Fitting an antibody to a helical face of 2'-5' RNA ligase

How does an antibody cover oily side chains when charged ones lie all around them? Burying the first kind is usually favorable, while pulling water off the second has a cost. That is the problem on this largely helical face of a 2'-5' RNA ligase from Eubacteriales. All structures here are modeled, so every effect on binding is a prediction rather than a measurement.

Target: MYLISLYFDEKIEKTIQQLIDKVAEKSGNKYMIEGRVPPHITISAFETEEESKVINVIDKVMREIKRGTLNWVSIGVFKKQVIFLMPVLNEYLNNLSFLINDSLLSVSDITFNKFYMPMQWVPHTTIGKKLSEEEMIIAFKTLQNNFKMFSGQVTKIGLAKTNPYEEIKVWIL

Starting antibody, numbered sequentially along each chain: VH: EVKLVESGEGLVKPGGSLKLSCAASGFTFSSSIFSWVRQTPEKRLDWVAYIFAYVNFKYYADTVKGRFTISRDNARNTLYLQMSSLKSEDTAMYYCTRLERTGFSKYLSVWGTGTTVTVSS VL: DIVMTQSQKFMSTSVGDRVSVTCKASQNVRSYLAWYQQKSGQSPKVVIYSASTRYSGVPDRFTGSGSGTDFTLTISNVQSEDLAEYFCHQLLTLEQTFGGGTKLEIK

The predicted pose of the binder on its target:
């Protein structure tokens, strides 16, 4: 599976990584640390055999995209296993999501993951993943005690492949 | 109610410059996506450029890239097309349009009245 | 670029007839196709989008069909006010392209 993800300025990257590290310390679950994936927001997920065409399409889009500001405002969970920070779906983030997903439509064999498509998408920055029920309680309490709202800039967009994780290309904004 | 009105028509020599304006009314300009489409004397429609809201994304047809600049002034509800290094092939009626994007549905929902650019020696 | 071909430049018909305007794409554009009507001295107006969805206020006699590479705009019970030029338009790719147009004439 391919992912297109947003990455942030150094200050916010460190802020989010510190929360990830503290959740790992308090919960004992090291999944997020062992993965070594930087803090991010995934805006598109898809399957294709045409990786080079994806790169070409995104190259055209990225030439004119500028940095934008996001605001992380809430703690959320998916089922019992994932805890995350939720940014406001502001106009920058919403329009970037539409533009990226729309541009990829020209990749003829593309199959999108519906949970990253416009109107289905819940934007999030994962702090803990593959948590047990007890680990989730600890993770939530850790975030409740340490998270306060913050703002940061989107500074990079990246294309990656999963299972195993492989960074394919990064665009600096 | 919903209107787009172009202005800036002109006759210019090859290599010259011209700036087109498009005044919008009856809808929220700042959140809208706009494009320029031209119609040649042979009645062919050519997409020229479009500009997104909020993400500062602009995209140009290869035939005008490097010569034309699309821009917007949200405070004045006005779209612009700065044209330079004009060629005889740029002779056309220029329309500003609103690009509609609802989900993945796409179409040009609103067209202006058009303004004529003539490039002739 | 994706080339959009309208093979007939002119079509003649009579009031009350059924006419079909065709459009062929050089590559699969899925359903990202719109049809525009342009009457003499006027700007184009959208009549169909997403290949088959009528724009608000467009009469039921206008029908869009097709997907992929072959598209048709059908006008049933043609009226005198349908005298116009009709253009297809693909919006799948970043570079948008139009068909060459088909002028509908009423006998």
């Amino acid at each position: 599976m391919y992912l297109i993800s947003l990455y942030f300025d150094e200050k916010i990257e460190k802020t989010i990584q510190q929360l990830i590290d503290k959740v790992a310390e308090k919960s004992g679950n090291k999944y997020m640390i062992e993965g070594r994936v930087p803090p991010h927001i995934t805006i598109s997920a898809f399957e294709t055999e045409e990786e080079s065409k994806v790169i070409n399409v995104i190259d055209k889009v990225m030439r004119e995209i500028k940095r934008g500001t996001l605001n992380w405002v809430s703690i959320g969970v998916f089922k019992k296993q994932v805890i995350f920070l939720m940014p406001v779906l502001n106009e920058y983030l919403n329009n970037l999501s539409f533009l990226i997903n729309d541009s990829l439509l020209s990749v003829s064999d593309i199959t999108f993951n519906k949970f990253y498509m416009p109107m289905q998408w819940v934007p999030h920055t994962t702090i803990g993943k593959k948590l047990s029920e007890e680990e989730m309680i600890i993770a939530f309490k850790t975030l409740q005690n340490n998270f306060k709202m913050f703002s940061g800039q989107v500074t990079k967009i990246g294309l990656a492949k999963t299972n195993p994780y492989e960074e394919i290309k990064v665009w600096i904004l | 109610e919903v209107k787009l009105v172009e202005s800036g028509e002109g006759l210019v020599k090859p290599g010259g410059s011209l700036k087109l304006s498009c005044a919008a009314s009856g809808f929220t300009f700042s959140s809208s996506i706009f494009s320029w489409v031209r119609q040649t004397p042979e009645k062919r429609l050519d997409w020229v450029a479009y500009i997104f809201a909020y993400v500062n994304f602009k995209y140009y047809a290869d035939t005008v890239k490097g010569r034309f600049t699309i821009s917007r002034d949200n405070a004045r509800n006005t779209l612009y097309l700065q044209m330079s290094s004009l060629k005889s092939e740029d002779t056309a009626m220029y329309y500003c349009t609103r690009l509609e994007r609802t989900g993945f549905s796409k179409y040009l929902s609103v067209w202006g009245t058009g303004t004529t650019v003539t490039v002739s020696s | 670029d994706i080339v959009m071909t309208q093979s007939q430049k002119f079509m003649s018909t009579s009031v009350g007839d059924r006419v079909s305007v065709t459009c062929k794409a050089s590559q699969n554009v899925r359903s990202y196709l719109a049809w525009y009507q342009q009457k003499s001295g006027q700007s184009p107006k959208v009549v169909i989008y997403s290949a088959s969805t009528r724009y608000s206020g467009v009469p039921d006699r206008f029908t869009g069909s097709g997907s992929g590479t072959d598209f048709t705009l059908t006008i049933s019970n043609v009226q005198s006010e349908d005298l116009a030029e009709y253009f297809c338009h693909q919006l799948l790719t970043l570079e948008q392209t139009f068909g060459g147009g088909t002028k509908l004439e009423i006998k």

Each step is compared with the working design, the best so far. We begin with proline in place of heavy-chain Ala53, a CDR-H2 residue that grazes target Asn95. The result is a large predicted gain, and proline stays. It touches Asn95 just as lightly, while heavy-chain Phe104 adds contact with target Asp102. Proline restricts the backbone, so it may hold the loop in a useful shape.

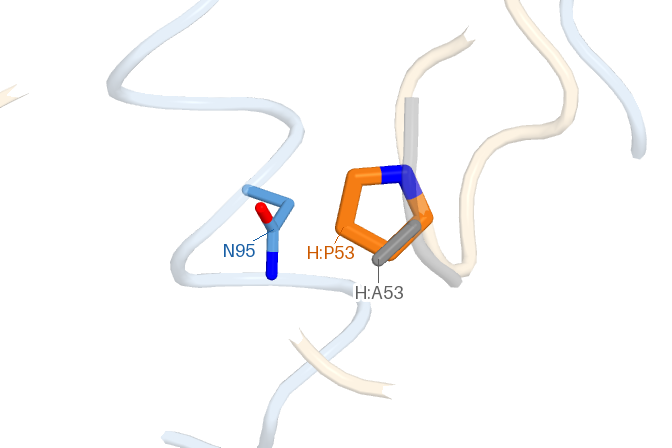
Proline (new, orange) in place of heavy-chain Ala53 (old, gray), beside target Asn95 (blue). Dashes in these pictures mark polar contacts in a single prediction; the text goes by what most predictions agree on, which may be fewer bonds.

Next, leucines replace heavy-chain Tyr54 and Tyr59, which rest against target Glu91 and Lys60 respectively. Computed binding goes down sharply. Leu54 still meets Glu91, but Leu59 finds no lasting partner, and light-chain Leu94 also loses Lys60. The broad rings may cover these long charged side chains better, though neither swap is tested alone.

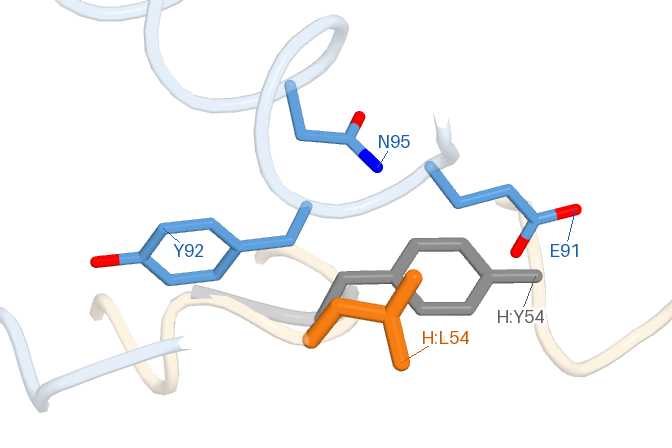
Leucine in place of heavy-chain Tyr54, with target Glu91, Tyr92 and Asn95.

Aspartate then goes in place of heavy-chain Asn56, which lies against target Lys66. Predicted binding is improved, and the swap is kept. The contact persists without a salt bridge appearing, but a negative charge near lysine plausibly helps.

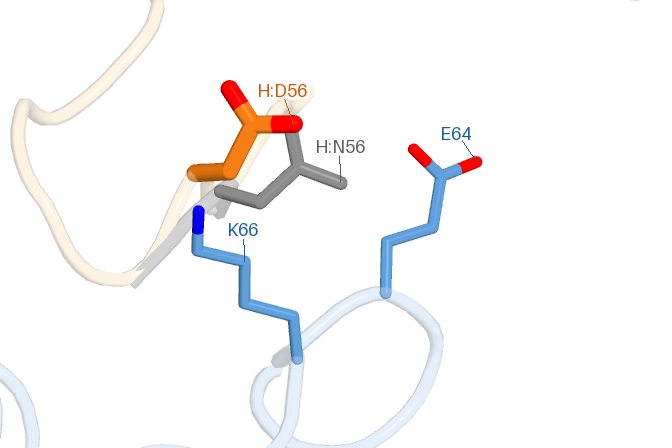
Aspartate in place of heavy-chain Asn56, with target Glu64 and Lys66.

Another step puts phenylalanine in place of heavy-chain Tyr54, on target Glu91, and valine in place of heavy-chain Thr102, which has no stable contact. Methionine replaces heavy-chain Phe104, the CDR-H3 residue spanning target Phe98, Asn101, Asp102, Leu105, Met117 and Pro118. Isoleucine replaces light-chain Leu92, on target Leu105 and Ser106. The set is predicted to be helpful, and all four carry forward. Their partners are unchanged, but heavy-chain Lys106 now reaches target Phe98 and light-chain Leu94 reaches target Ser103. The fit may be snugger, with no single swap earning the credit.

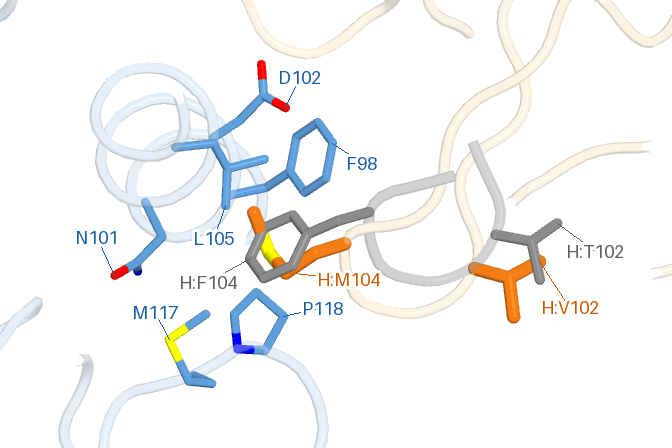
Methionine and valine in place of heavy-chain Phe104 and Thr102, with target Phe98, Leu105, Met117 and neighbors.

Now serine replaces heavy-chain Phe52, on target Phe98 and Leu99, and leucine replaces heavy-chain Phe54, on Glu91. Asparagine replaces heavy-chain Lys106, which touches Phe98 and forms a salt bridge with Asp102, and phenylalanine replaces light-chain Tyr32, on Leu105. A large predicted loss follows, with no reliable placement of the antibody. Removing two rings and a charge pair together may simply cost too much.

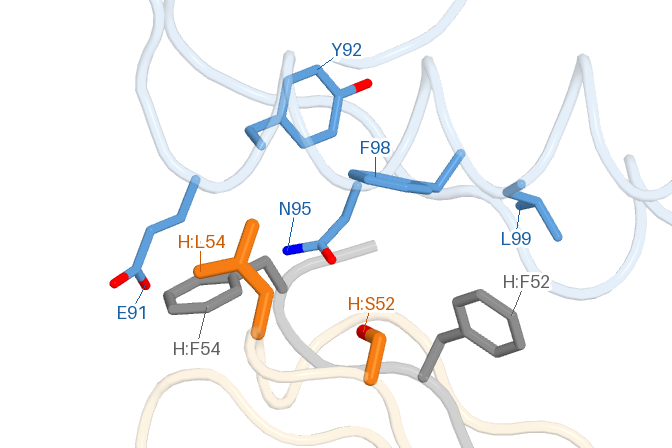
Serine and leucine in place of heavy-chain Phe52 and Phe54, with target Glu91, Phe98 and Leu99.

What about valine in place of heavy-chain Phe52, the ring on target Phe98 and Leu99? Predicted binding is essentially unchanged, and phenylalanine remains. Valine trades both partners for target Asn95, which also gains hydrogen bonds from heavy-chain Arg101 and the Pro53 backbone. These may offset the lost packing.

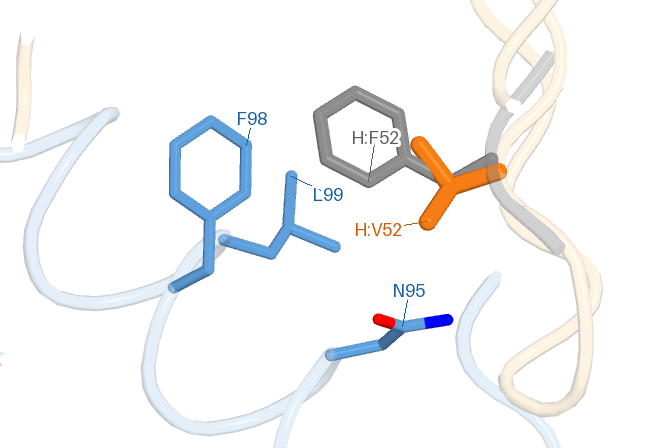
Valine in place of heavy-chain Phe52, with target Asn95, Phe98 and Leu99.

Heavy-chain Val55 nestles among target Ile65, Tyr92, Asn95 and Leu96, its backbone hydrogen-bonded to that of Lys66. Phenylalanine takes its place, and tyrosine replaces heavy-chain Lys58, which brushes target Glu64. Heavy-chain Asp56, on Lys66, returns to asparagine, and Met104, on the patch around Leu105, to phenylalanine. Predicted binding is greatly reduced, and the complex is too uncertain to read. Both restored residues were accommodated earlier, so crowding at position 55 is a reasonable but unproven suspect.

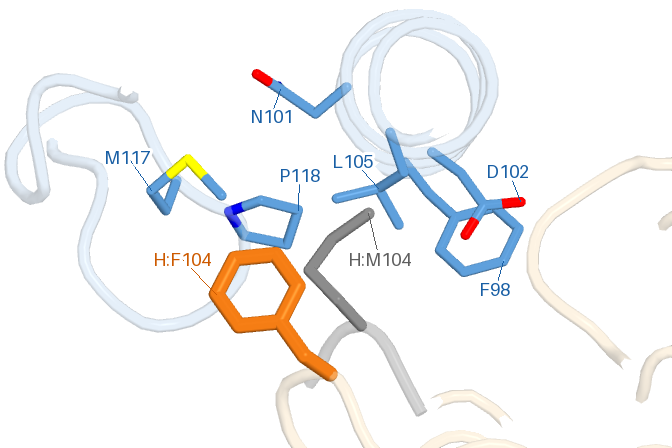
Phenylalanine in place of heavy-chain Met104, with target Phe98, Leu105, Met117 and neighbors.

The next swaps put arginine in place of heavy-chain Phe54, on target Glu91, and tryptophan and threonine in place of heavy-chain Tyr59 and Gly103, which skim target Lys60 and Phe98. Phenylalanine replaces heavy-chain Lys106, the salt-bridge partner of Asp102. Computed binding goes down steeply, and no trustworthy arrangement emerges. Any attraction between arginine and Glu91 may be outweighed by added bulk or the missing lysine.

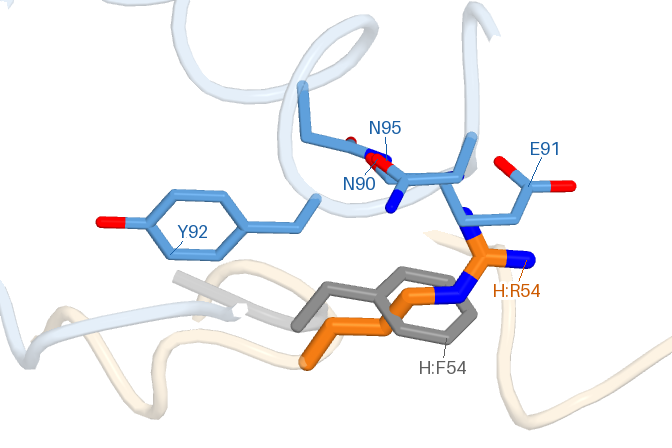
Arginine in place of heavy-chain Phe54, overlaid on the earlier design's pose, with target Glu91, Tyr92 and Asn95.

Methionine then replaces heavy-chain Phe57, which covers target Val61, Glu64, Ile65 and Leu99, and leucine replaces heavy-chain Pro53, on Asn95. Asparagine replaces heavy-chain Ser31 and glutamate replaces light-chain Thr93, which lightly touch target Glu91 and Ser106. The combination is predicted to be very harmful. Without a dependable model of the complex the cause is open, though losing both proline and ring could loosen CDR-H2.

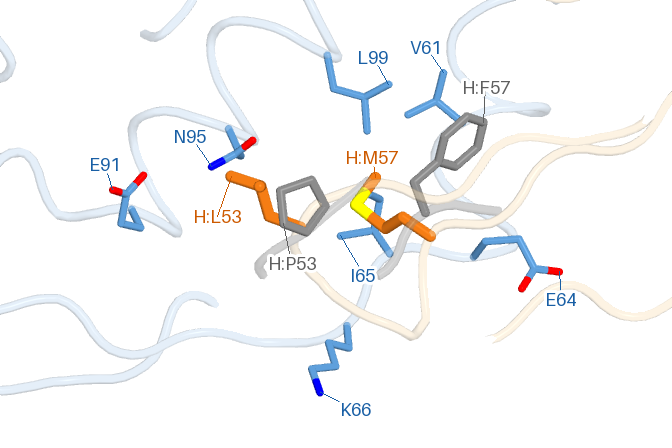
Methionine and leucine in place of heavy-chain Phe57 and Pro53, overlaid on the earlier design's pose, with target Val61, Ile65, Asn95 and Leu99.

Phenylalanine goes in place of heavy-chain Gly103, which only just reaches target Phe98. This brings a predicted loss. The ring meets target Met117 and Pro118, but heavy-chain Met104 loses Phe98 and Asn101, and Val55 loses its backbone hydrogen bond. The added bulk seems to displace better contacts.

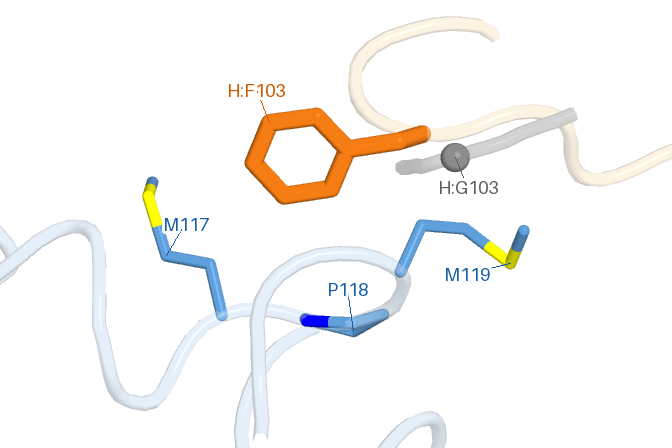
Phenylalanine in place of heavy-chain Gly103, with target Met117, Pro118 and Met119.

In the heavy chain, leucine now replaces Phe52, on target Phe98 and Leu99; isoleucine replaces Phe54, on Glu91; and alanine replaces Val55, by Ile65 and Leu96. Methionine replaces light-chain Leu94, on target Lys60, Val61 and Ser103. Predicted binding is much reduced. Ile54 keeps Glu91, but Leu52 and Met94 make only glancing contacts and Ala55 holds none. Heavy-chain Asp56 leaves Lys66, and light-chain Glu95 loses a salt bridge to Lys60. The trimmed CDR-H2 probably underfills its site.

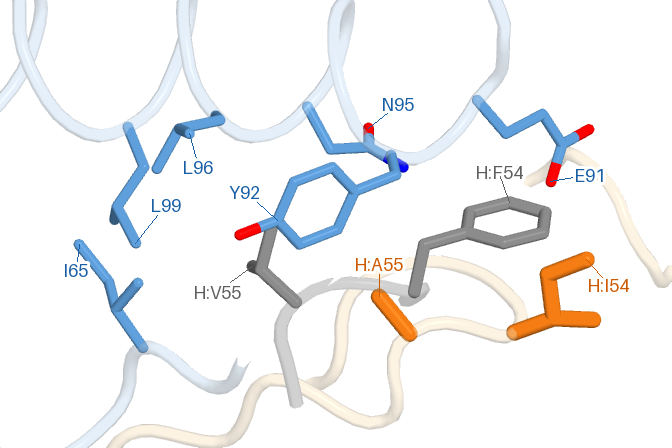
Alanine and isoleucine in place of heavy-chain Val55 and Phe54, with target Ile65, Glu91, Tyr92 and Leu96.

Serine in place of heavy-chain Phe52, over target Phe98 and Leu99, now comes on its own. Computed binding goes down a long way. Serine makes no lasting contact, and light-chain Leu94 loses target Lys60 and Ser103. Since valine was tolerated, this position appears to need some nonpolar bulk, though not necessarily a ring.

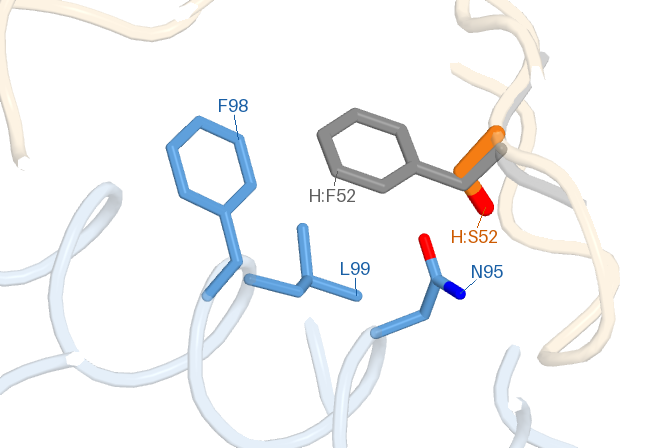
Serine in place of heavy-chain Phe52, with target Asn95, Phe98 and Leu99.

Isoleucine next replaces heavy-chain Phe57, over target Val61, Glu64, Ile65 and Leu99, while heavy-chain Phe54, on Glu91, returns to tyrosine. Histidine replaces light-chain Thr93, which brushes target Ser106, and serine replaces light-chain Glu95, the salt-bridge partner of Lys60. The predicted loss is large, leaving no credible docking. Tyrosine served at position 54 before, so the missing ring at 57 and the missing charge are likelier causes.

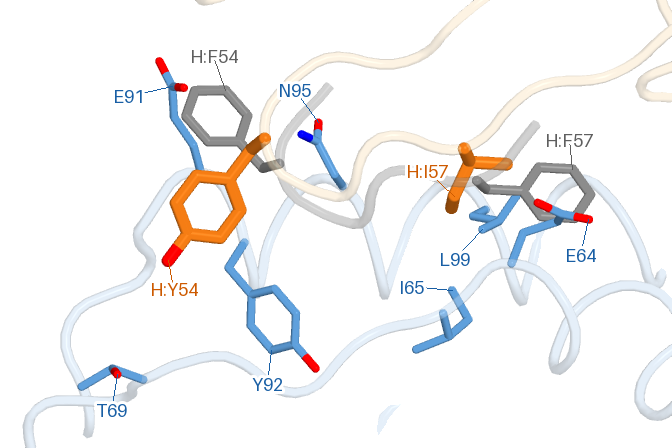
Isoleucine and tyrosine in place of heavy-chain Phe57 and Phe54, with target Ile65, Glu91 and Leu99.

Phenylalanine takes the place of light-chain Leu94, the CDR-L3 residue against target Lys60, Val61 and Ser103. The swap is predicted to be harmful. The ring keeps Val61 and Ser103 but trades Lys60 for Leu99, suggesting that leucine's shape suits this spot better.

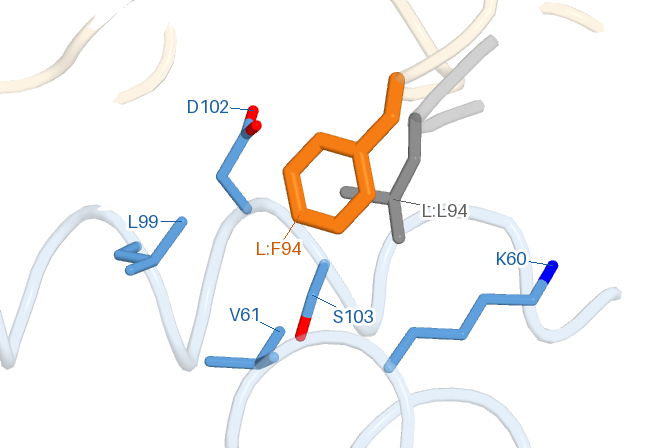
Phenylalanine in place of light-chain Leu94, with target Lys60, Val61, Leu99 and Ser103.

Methionine and tryptophan go in place of heavy-chain Phe34 and Tyr107, in CDR-H1 and CDR-H3, neither in regular contact with the target. Predicted binding is improved, and both are kept. The new side chains also stay off the target, while heavy-chain Ser31 gains a hydrogen bond to target Glu91 and Lys106 loses Phe98. The effect may come through loop support, but the contacts do not settle it.

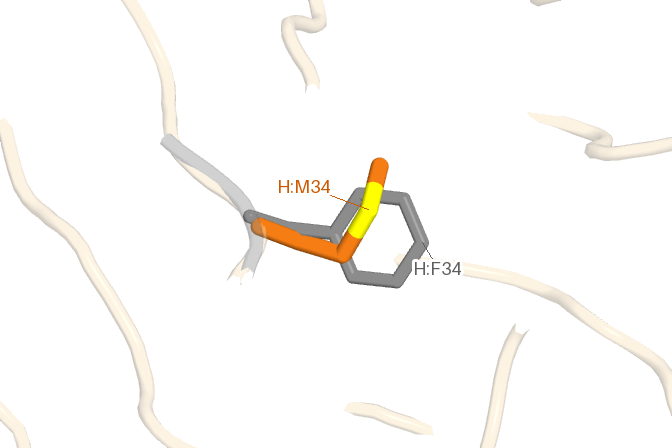
Methionine in place of heavy-chain Phe34, with no target residue close enough to draw.

This is the best design overall, with a confidently modeled interface and a large predicted gain over the start. It carries heavy-chain Met34, Pro53, Phe54, Asp56, Val102, Met104 and Trp107, plus light-chain Ile92.

Final sequences: VH: EVKLVESGEGLVKPGGSLKLSCAASGFTFSSSIMSWVRQTPEKRLDWVAYIFPFVDFKYYADTVKGRFTISRDNARNTLYLQMSSLKSEDTAMYYCTRLERVGMSKWLSVWGTGTTVTVSS VL: DIVMTQSQKFMSTSVGDRVSVTCKASQNVRSYLAWYQQKSGQSPKVVIYSASTRYSGVPDRFTGSGSGTDFTLTISNVQSEDLAEYFCHQLITLEQTFGGGTKLEIK

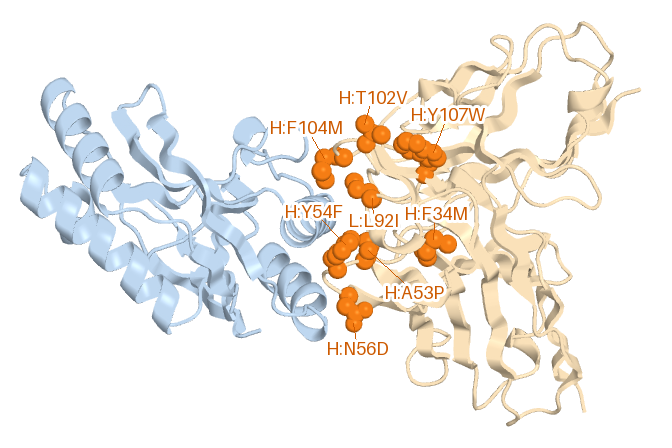
The final complex, with the target pale blue, the antibody pale orange and changed side chains as orange spheres.

The predictions favor a well-fitted nonpolar center. In the heavy chain, that means proline at 53, valine at 55 beside target Ile65 and Leu96, a ring at 57 over Val61 and Leu99, and phenylalanine or valine at 52. A ring at 54 covers target Glu91, and a large nonpolar residue at 104 spans Phe98, Leu105 and Met117. Light-chain Tyr32, Ile92 and Leu94 extend the cover.

Around this center, the favored designs match charges, with heavy-chain Asp56 near target Lys66, heavy-chain Lys106 on target Asp102 and light-chain Glu95 retained. The clearest things to avoid are serine at heavy-chain 52 and phenylalanine at heavy-chain 103 or light-chain 94. Changing heavy-chain Val55, Phe57 or Lys106 also looks risky, though that evidence comes only from grouped swaps.